# A helical minibinder against an Inovirus Gp2 family protein

A tryptophan sits on a loop near the C-terminal end of the target, an Inovirus Gp2 family protein from Rhodobacterales, and both helices of a 63-residue minibinder rest on its ring. The target sequence given here may be just one domain of the protein. All structures and effects on binding below come from a structure prediction model, so they are presumably sensible estimates, but none is a measurement.

Target sequence: MIQSALKHFYLRHPVPNPINITLTQKQVVDGQRIDDEISSANFRHFRNLLNSHLFGNAYKRHGRQLAMLVVRENGAWHRHHIHAIIEKPDHLTIEEFIALVLDCWTKTRFGYREHHFEQPTTQERKTGWLNYLLKKRSKDDLASSIDWANSTCFERR

Starting binder: MTKKEREAIKKRNRKINRESIKFFKEVIKELKKKPKTKSNKRDLALLKRLVREFEGLIKRSLQ

Co-folded model of the target and the binder:
Amino acid sequence: MIQSALKHFYLRHPVPNPINITLTQKQVVDGQRIDDEISSANFRHFRNLLNSHLFGNAYKRHGRQLAMLVVRENGAWHRHHIHAIIEKPDHLTIEEFIALVLDCWTKTRFGYREHHFEQPTTQERKTGWLNYLLKKRSKDDLASSIDWANSTCFERR
Amino acid sequence: MTKKEREAIKKRNRKINRESIKFFKEVIKELKKKPKTKSNKRDLALLKRLVREFEGLIKRSLQ
Repeated sequence: MIQSALKHFYLRHPVPNPINITLTQKQVVDGQRIDDEISSANFRHFRNLLNSHLFGNAYKRHGRQLAMLVVRENGAWHRHHIHAIIEKPDHLTIEEFIALVLDCWTKTRFGYREHHFEQPTTQERKTGWLNYLLKKRSKDDLASSIDWANSTCFERR
Repeated sequence: MTKKEREAIKKRNRKINRESIKFFKEVIKELKKKPKTKSNKRDLALLKRLVREFEGLIKRSLQ
């Protein structure tokens, strides 16, 4: 099953220093309604802003970046929530990191201010949140719920 | 580290990489069942690239 295989892969290649974040998105901006493609492009903009701030040319020229797992929660009639596990860099406190994340997110065209976050401190909490994300998705849609282009944890970094 | 230890690490890494390829191929199989939207085509292309990259890791590890 893809659910079991995703958990197995993630346990081998976890996001280091993980922060569990739920980000919300505007539904319509300038007459354009959000969909999965726009949502993925908007998240890429967020990811570029965040990594450029943290790493500058090391990101832009050499691809140094935070590891992320990015999962979309969406129905045709619902706000496009994004559930992400994002690496926190060692030099920032959780408070500094979340402030930076929200600053970058709200600069994006579709980023909305409502959010939720948790810093898991035990292996049980890290695994439990992943299981929650998988249970919350329909079994048939898990492969299309992952934002593969923005889920940098699948690269070998 | 000894030669024996280096080869054991390489063998374990190849096993892990083969399991990762199996995972990506299962995802590809599921995405192929979905409509061929622009987003789905992009994700398929990405996953196929990941398979090739991991296959390359195994090939280089055997050389």

In the starting design, binder F23 and V27 from helix 1 and D43, L46 and L47 from helix 2 surround that tryptophan, target W148. Helix 1 also lies against the target's N-terminal helix, which carries I2, F9 and R12. Each variant is made from the best design so far and compared with it. Residues belong to the binder unless marked as the target's.

## Helix 1 along the target's N-terminal helix

F23E, in helix 1, is predicted to be harmful. The phenylalanine lies among target A5, L6, F9, W148 and F154. With glutamate there, the binder adopts a different pose, in which E23 touches target A5, hydrogen-bonds to target H8 and forms a salt bridge with target R12. A carboxylate is costly to bury, and these polar contacts apparently cannot replace a ring in a hydrophobic pocket.

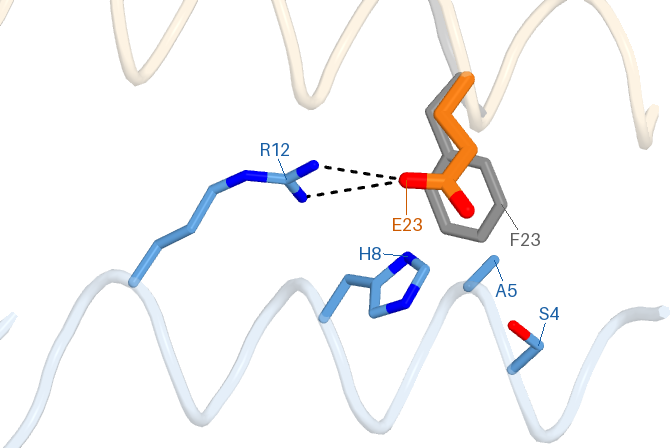
F23E near target S4, A5, H8 and R12, with the old binder laid onto the new pose, the old side chain in gray, the new one in orange and target residues in blue. Dashes in these pictures mark polar contacts in a single prediction; some don't hold up in repeat predictions, and the text doesn't count them.

N17Y with E19D, both in helix 1, ranks far worse. N17 has no lasting contact in the starting design, while E19 forms a salt bridge with target R12. The variant cannot be placed reliably on the target. Aspartate keeps the charge but is one carbon shorter, which might matter in this pose, although the bulky tyrosine could equally be responsible.

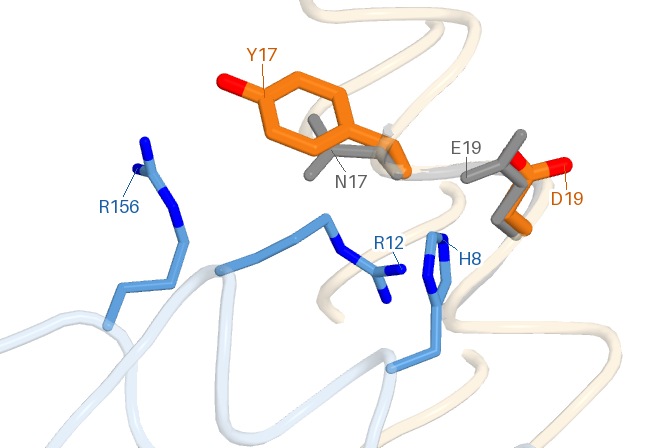
N17Y and E19D laid onto the starting pose, near target H8, R12 and R156.

The helix 1 pair I16F and K32E gives a large predicted loss. I16 rests against target R12, K32 has no regular partner, and the new complex is too uncertain to read. One edit adds bulk at the interface and the other reverses a charge, and their effects cannot be separated.

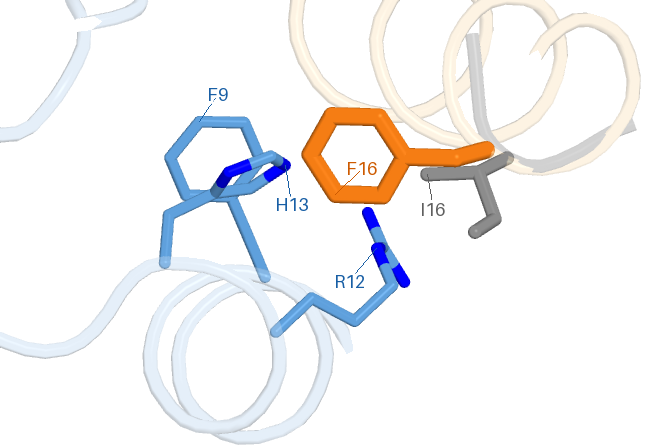
I16F laid onto the starting pose, beside target F9, R12 and H13.

## The aromatic patch around target W148

F24H in helix 1, together with L47Y in helix 2, comes out far behind. F24 lies against target F9 and F154, and L47 against target W148. Both edits bring polar groups into this hydrophobic cluster, and tyrosine also needs more room than leucine. Either could explain why the prediction finds no convincing arrangement.

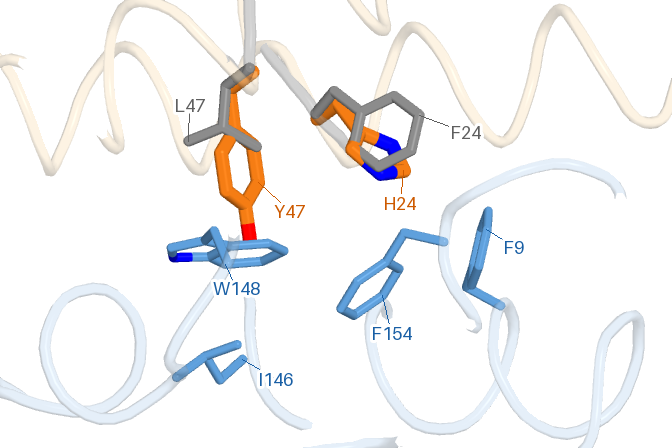
F24H and L47Y on the starting pose, with target F9, I146, W148 and F154.

Combining F23W in helix 1 with L46E in helix 2 is predicted to diminish binding greatly. F23 fills the pocket between the target's N-terminal helix and its W148 and F154, while L46 covers target W148 and A149. No trustworthy pose remains. The indole may be too large, the glutamate may be unwelcome on a nonpolar surface, or both.

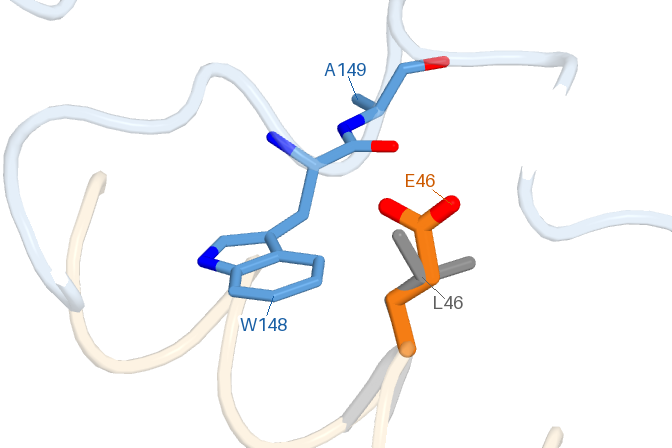
L46E on the starting pose, over target W148 and A149.

A variant carrying F23E and L47V ranks far worse. Both original side chains touch target W148, from different helices, and the variant's placement is unresolved. F23E is already a predicted loss alone. The shorter valine, which is also a poorer helix former than leucine, may add to it.

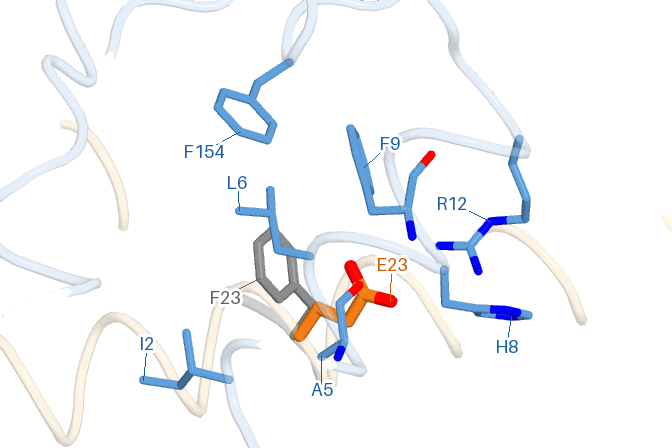
F23E on the starting pose, among target I2, A5, L6, F9, R12 and F154.

## The polar rim

E30R, late in helix 1, and K34I, in the following loop, are predicted to be very harmful together. E30 leans on target I2, and K34 forms a salt bridge with target D141. Isoleucine cannot make that bridge, which is one plausible cause, but the variant has no dependable pose in which to check either edit.

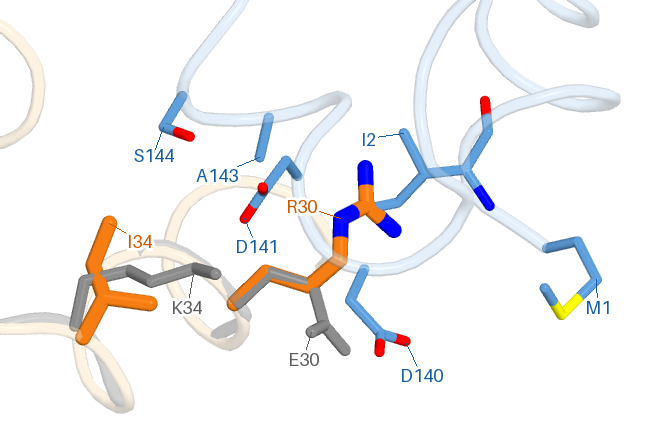
E30R and K34I on the starting pose, near target I2, D140, D141, A143 and S144.

E19Q in helix 1 with L57Q in helix 2 comes out behind. The neutral Q19 gives up the salt bridge to target R12 and finds no other partner. Q57 grazes target R156, where the leucine had no regular contact. Elsewhere, D43 gains a hydrogen bond to the backbone of target A149 and E53 meets target R156, but R60 also approaches that like charge. Packing is lost between F24 and target F154, E30 and target I2, and L46 and target A149. The missing salt bridge is a reasonable suspect, though it is not isolated here.

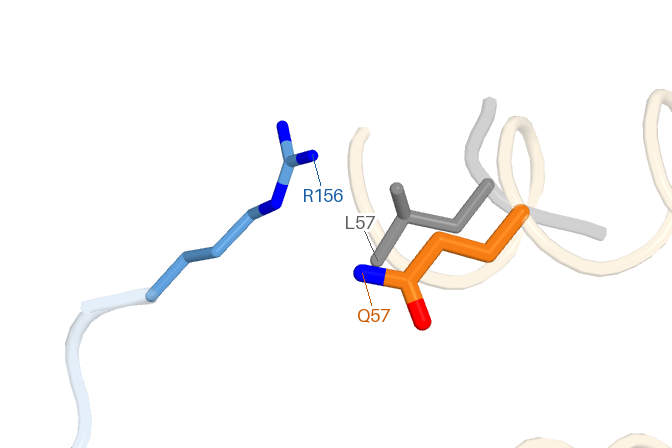
L57Q beside target R156.

## Side chains facing target F9 and W148

F24Y alone, in helix 1, is a large predicted loss. Tyrosine adds only a hydroxyl to the ring that sits against target F9 and F154, yet the binder can no longer be positioned with confidence. The starting pose probably offers that hydroxyl too little room or no hydrogen-bond partner.

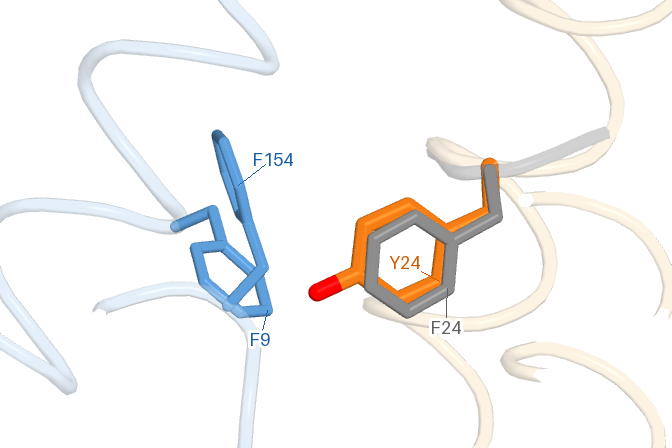
F24Y on the starting pose, with target F9 and F154.

S20A in helix 1 plus K38R in helix 2 ranks worse. S20 touches target F9 and hydrogen-bonds to target R12, and K38 lies against target E37. Alanine removes the hydroxyl, whereas arginine preserves the charge. That suggests S20A matters more, but the edits come together and the resulting pose is uncertain.

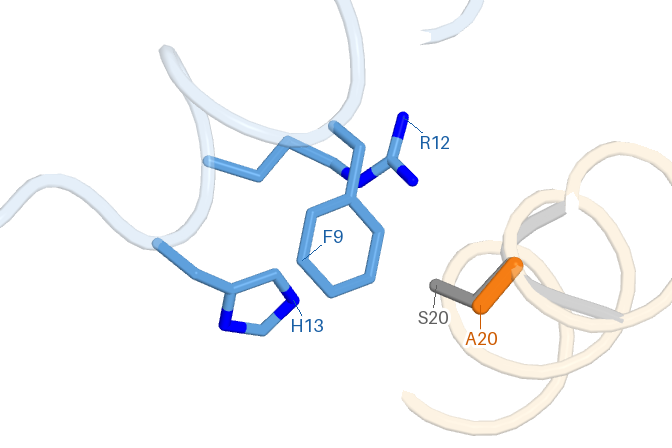
S20A on the starting pose, near target F9, R12 and H13.

With K38F and L47M, both in helix 2, the design falls far behind in the prediction. The first edit removes a positive charge next to target E37, and the second puts a more flexible chain where leucine meets target W148. No clear binding mode emerges to show which matters.

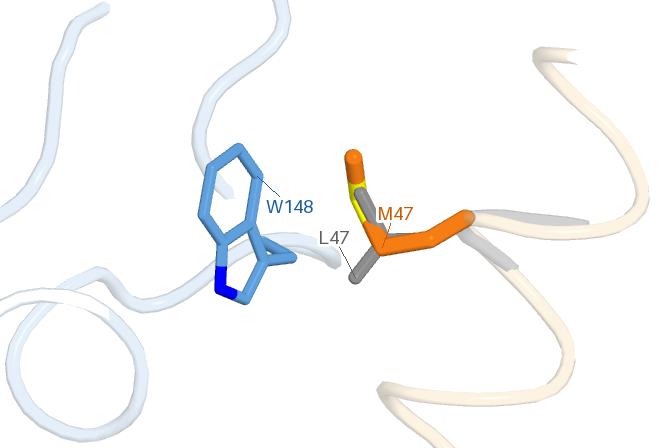
L47M on the starting pose, against target W148.

## The target's C-terminal tail and its surroundings

L50K, in helix 2, is predicted to boost binding greatly, and the variant becomes the best design so far. The leucine only brushes target F154, and the lysine only brushes target E155, but the binder as a whole shifts. N13 reaches target R156, I16 moves from target R12 to target H13, and both F23 and F24 leave target F9. K15 ends up near the like charge of target R12.

A lysine near an acidic residue is reasonable chemistry, but so faint a contact does not explain so large a gain. The benefit more likely lies in the shifted pose, where helix 1 engages the target's tail. K50 is carried forward.

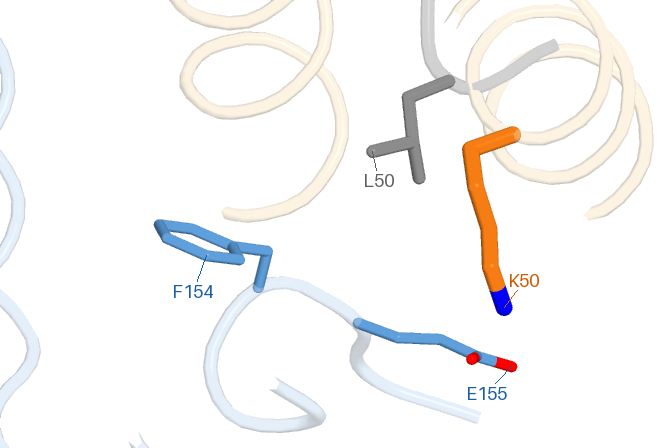
L50K beside target F154 and E155.

On this background, F24H in helix 1 is predicted to be harmless, ranking about level, and it is not kept. F24 now touches target W148 and F154, and histidine retains only the F154 contact. K50 gains a hydrogen bond to the backbone of target W148, and R60 moves away from the like charge of target R157, which may compensate. The earlier loss with F24H could therefore reflect its partner L47Y or the starting pose.

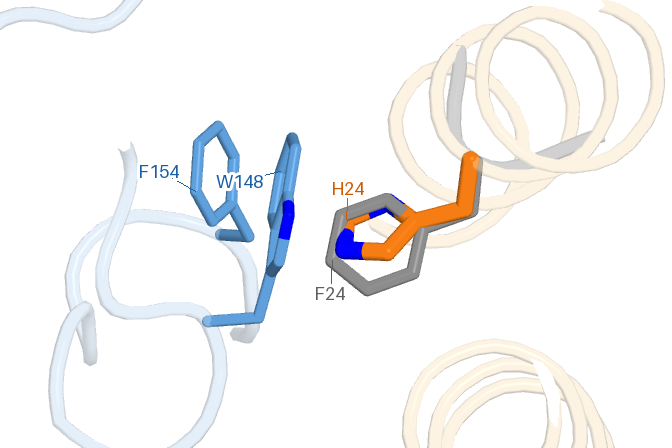
F24H with target W148 and F154.

N13V with N17Q, a turn apart in helix 1, ranks far worse. Both asparagines lie against target R156, and N17 also hydrogen-bonds to its backbone. Q17 keeps that bond without the packing, and V13 merely skims target R156 and R157. Farther along, L31 gains target A143, but S20 loses its packing with target F154, F24 with target W148 and R42 with target E37. A looser fit at the tail seems to spread along the interface, though neither edit is tested alone.

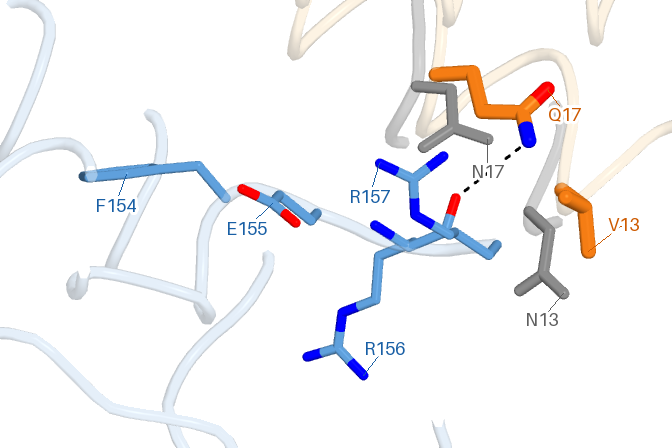
N13V and N17Q near target F154, E155, R156 and R157.

E30H, near the end of helix 1, brings a large predicted loss. Histidine touches target I2 just as glutamate does, so the local contact does not explain it. At a distance, N13 and I16 come away from target R156, and N17 loses its hydrogen bond to that residue's backbone. New contacts of F23 with target F9, L31 with target A143 and L57 with target R156 apparently do not make up for helix 1 releasing the tail.

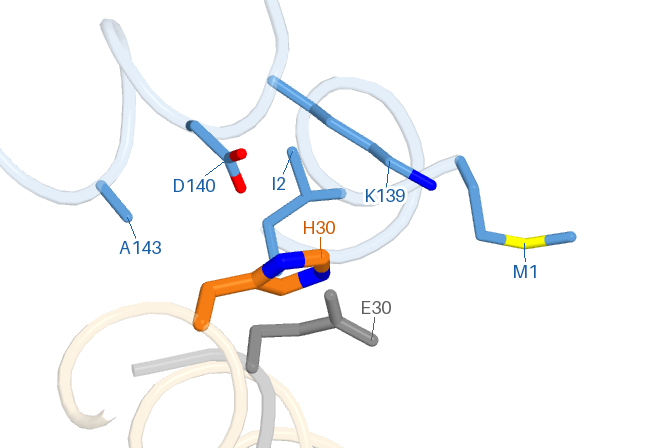
E30H among target M1, I2, K139, D140 and A143.

N17Y and E19D, now added to helix 1 alongside K50 in helix 2, come out ahead, and both join the best design so far. Y17 preserves the hydrogen bond to the backbone of target R156 and packs against target E155, where the asparagine packed against R156. D19 does everything E19 does in this pose: it touches target F9 and H13, hydrogen-bonds to that histidine and forms a salt bridge with target R12.

Elsewhere, E53 gains a salt bridge to target R157 and L31 meets target A143. On the other side of the balance, E30 nears the like charge of target D140, S20 leaves target F9, and L57 leaves target E155 and R157. Neither edit can be credited alone. The same pair ranks far worse on the starting design, so its value depends on L50K, probably through the shift in pose.

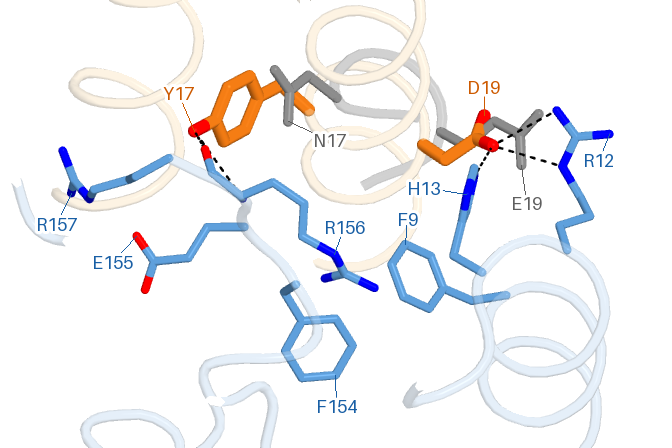
N17Y and E19D with target F9, R12, H13, E155, R156 and R157.

## The centre of the site and its flanks

D19Q with F24W, both in helix 1, is predicted to diminish binding sharply. Of the aspartate's network with target F9, R12 and H13, glutamine keeps only a glancing contact with R12. W24 retains target W148 and F154 and adds target F9, and the pose shifts. F23 gains target F9, L31 gains target S144 and K34 bridges to target D141, all as in the starting design. Meanwhile I16 loses target H13 and R156, and Y17 loses target E155. The missing charge, the larger ring or both may push the binder back toward its earlier arrangement.

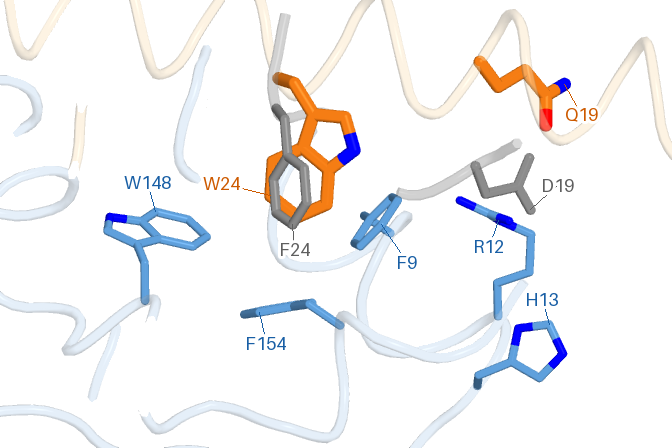
D19Q and F24W with target F9, R12, H13, W148 and F154.

R42H, in helix 2, leaves the ranking essentially unchanged and is not carried forward. Arginine forms a salt bridge with target E37, whereas histidine has no lasting contact. E30 also moves clear of target D140, which may offset the loss. Alternatively, the bridge may be worth little, as is common for ion pairs exposed to water.

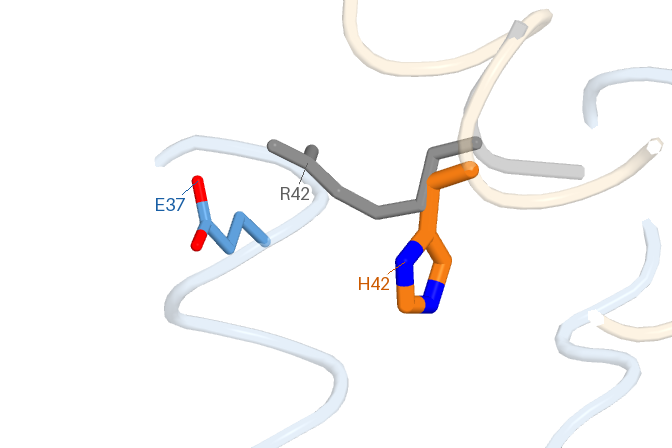
R42H near target E37.

## The whole interface

The best design overall carries N17Y, E19D and L50K. It ranks far better than the start, and its interface is predicted with confidence.

Final binder: MTKKEREAIKKRNRKIYRDSIKFFKEVIKELKKKPKTKSNKRDLALLKRKVREFEGLIKRSLQ

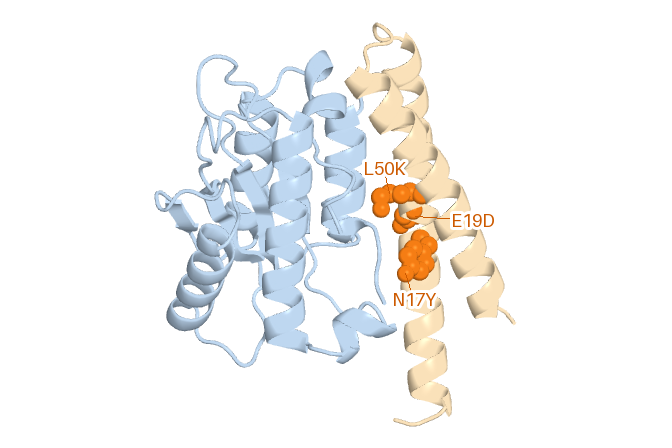
The final complex, with the target in pale blue, the binder in pale orange and the side chains from N17Y, E19D and L50K as orange spheres.

The predictions favor a hydrophobic centre built on target W148 and F154. F23 touches both and also reaches target I2, A5 and L6, supported by F24, V27, L46, L47 and F54. Phenylalanine is the best residue seen at position 23, and every variant that replaces L46 or L47 ranks far worse, though always with a second edit. Position 24 appears to suit a compact ring: histidine is tolerated once K50 is present, while the variants with tyrosine or tryptophan fall far behind.

Around that centre, the favored designs have an acidic side chain at position 19, facing target R12 and H13. They also hold helix 1 against the target's tail, with I16 packing there and Y17 and S20 hydrogen-bonding to the backbone of target R156 and F154, respectively. Lysine at position 50 seems to promote this pose despite making little contact itself. On the rim, glutamate is strongly preferred to histidine at position 30, whereas the R42 salt bridge appears dispensable.

The predictions argue against placing a charge in the F23 pocket, enlarging the ring at position 24 and, on the evidence of paired edits, neutralizing position 19. They also disfavor edits that draw helix 1 away from target R156, even when new hydrophobic contacts form elsewhere.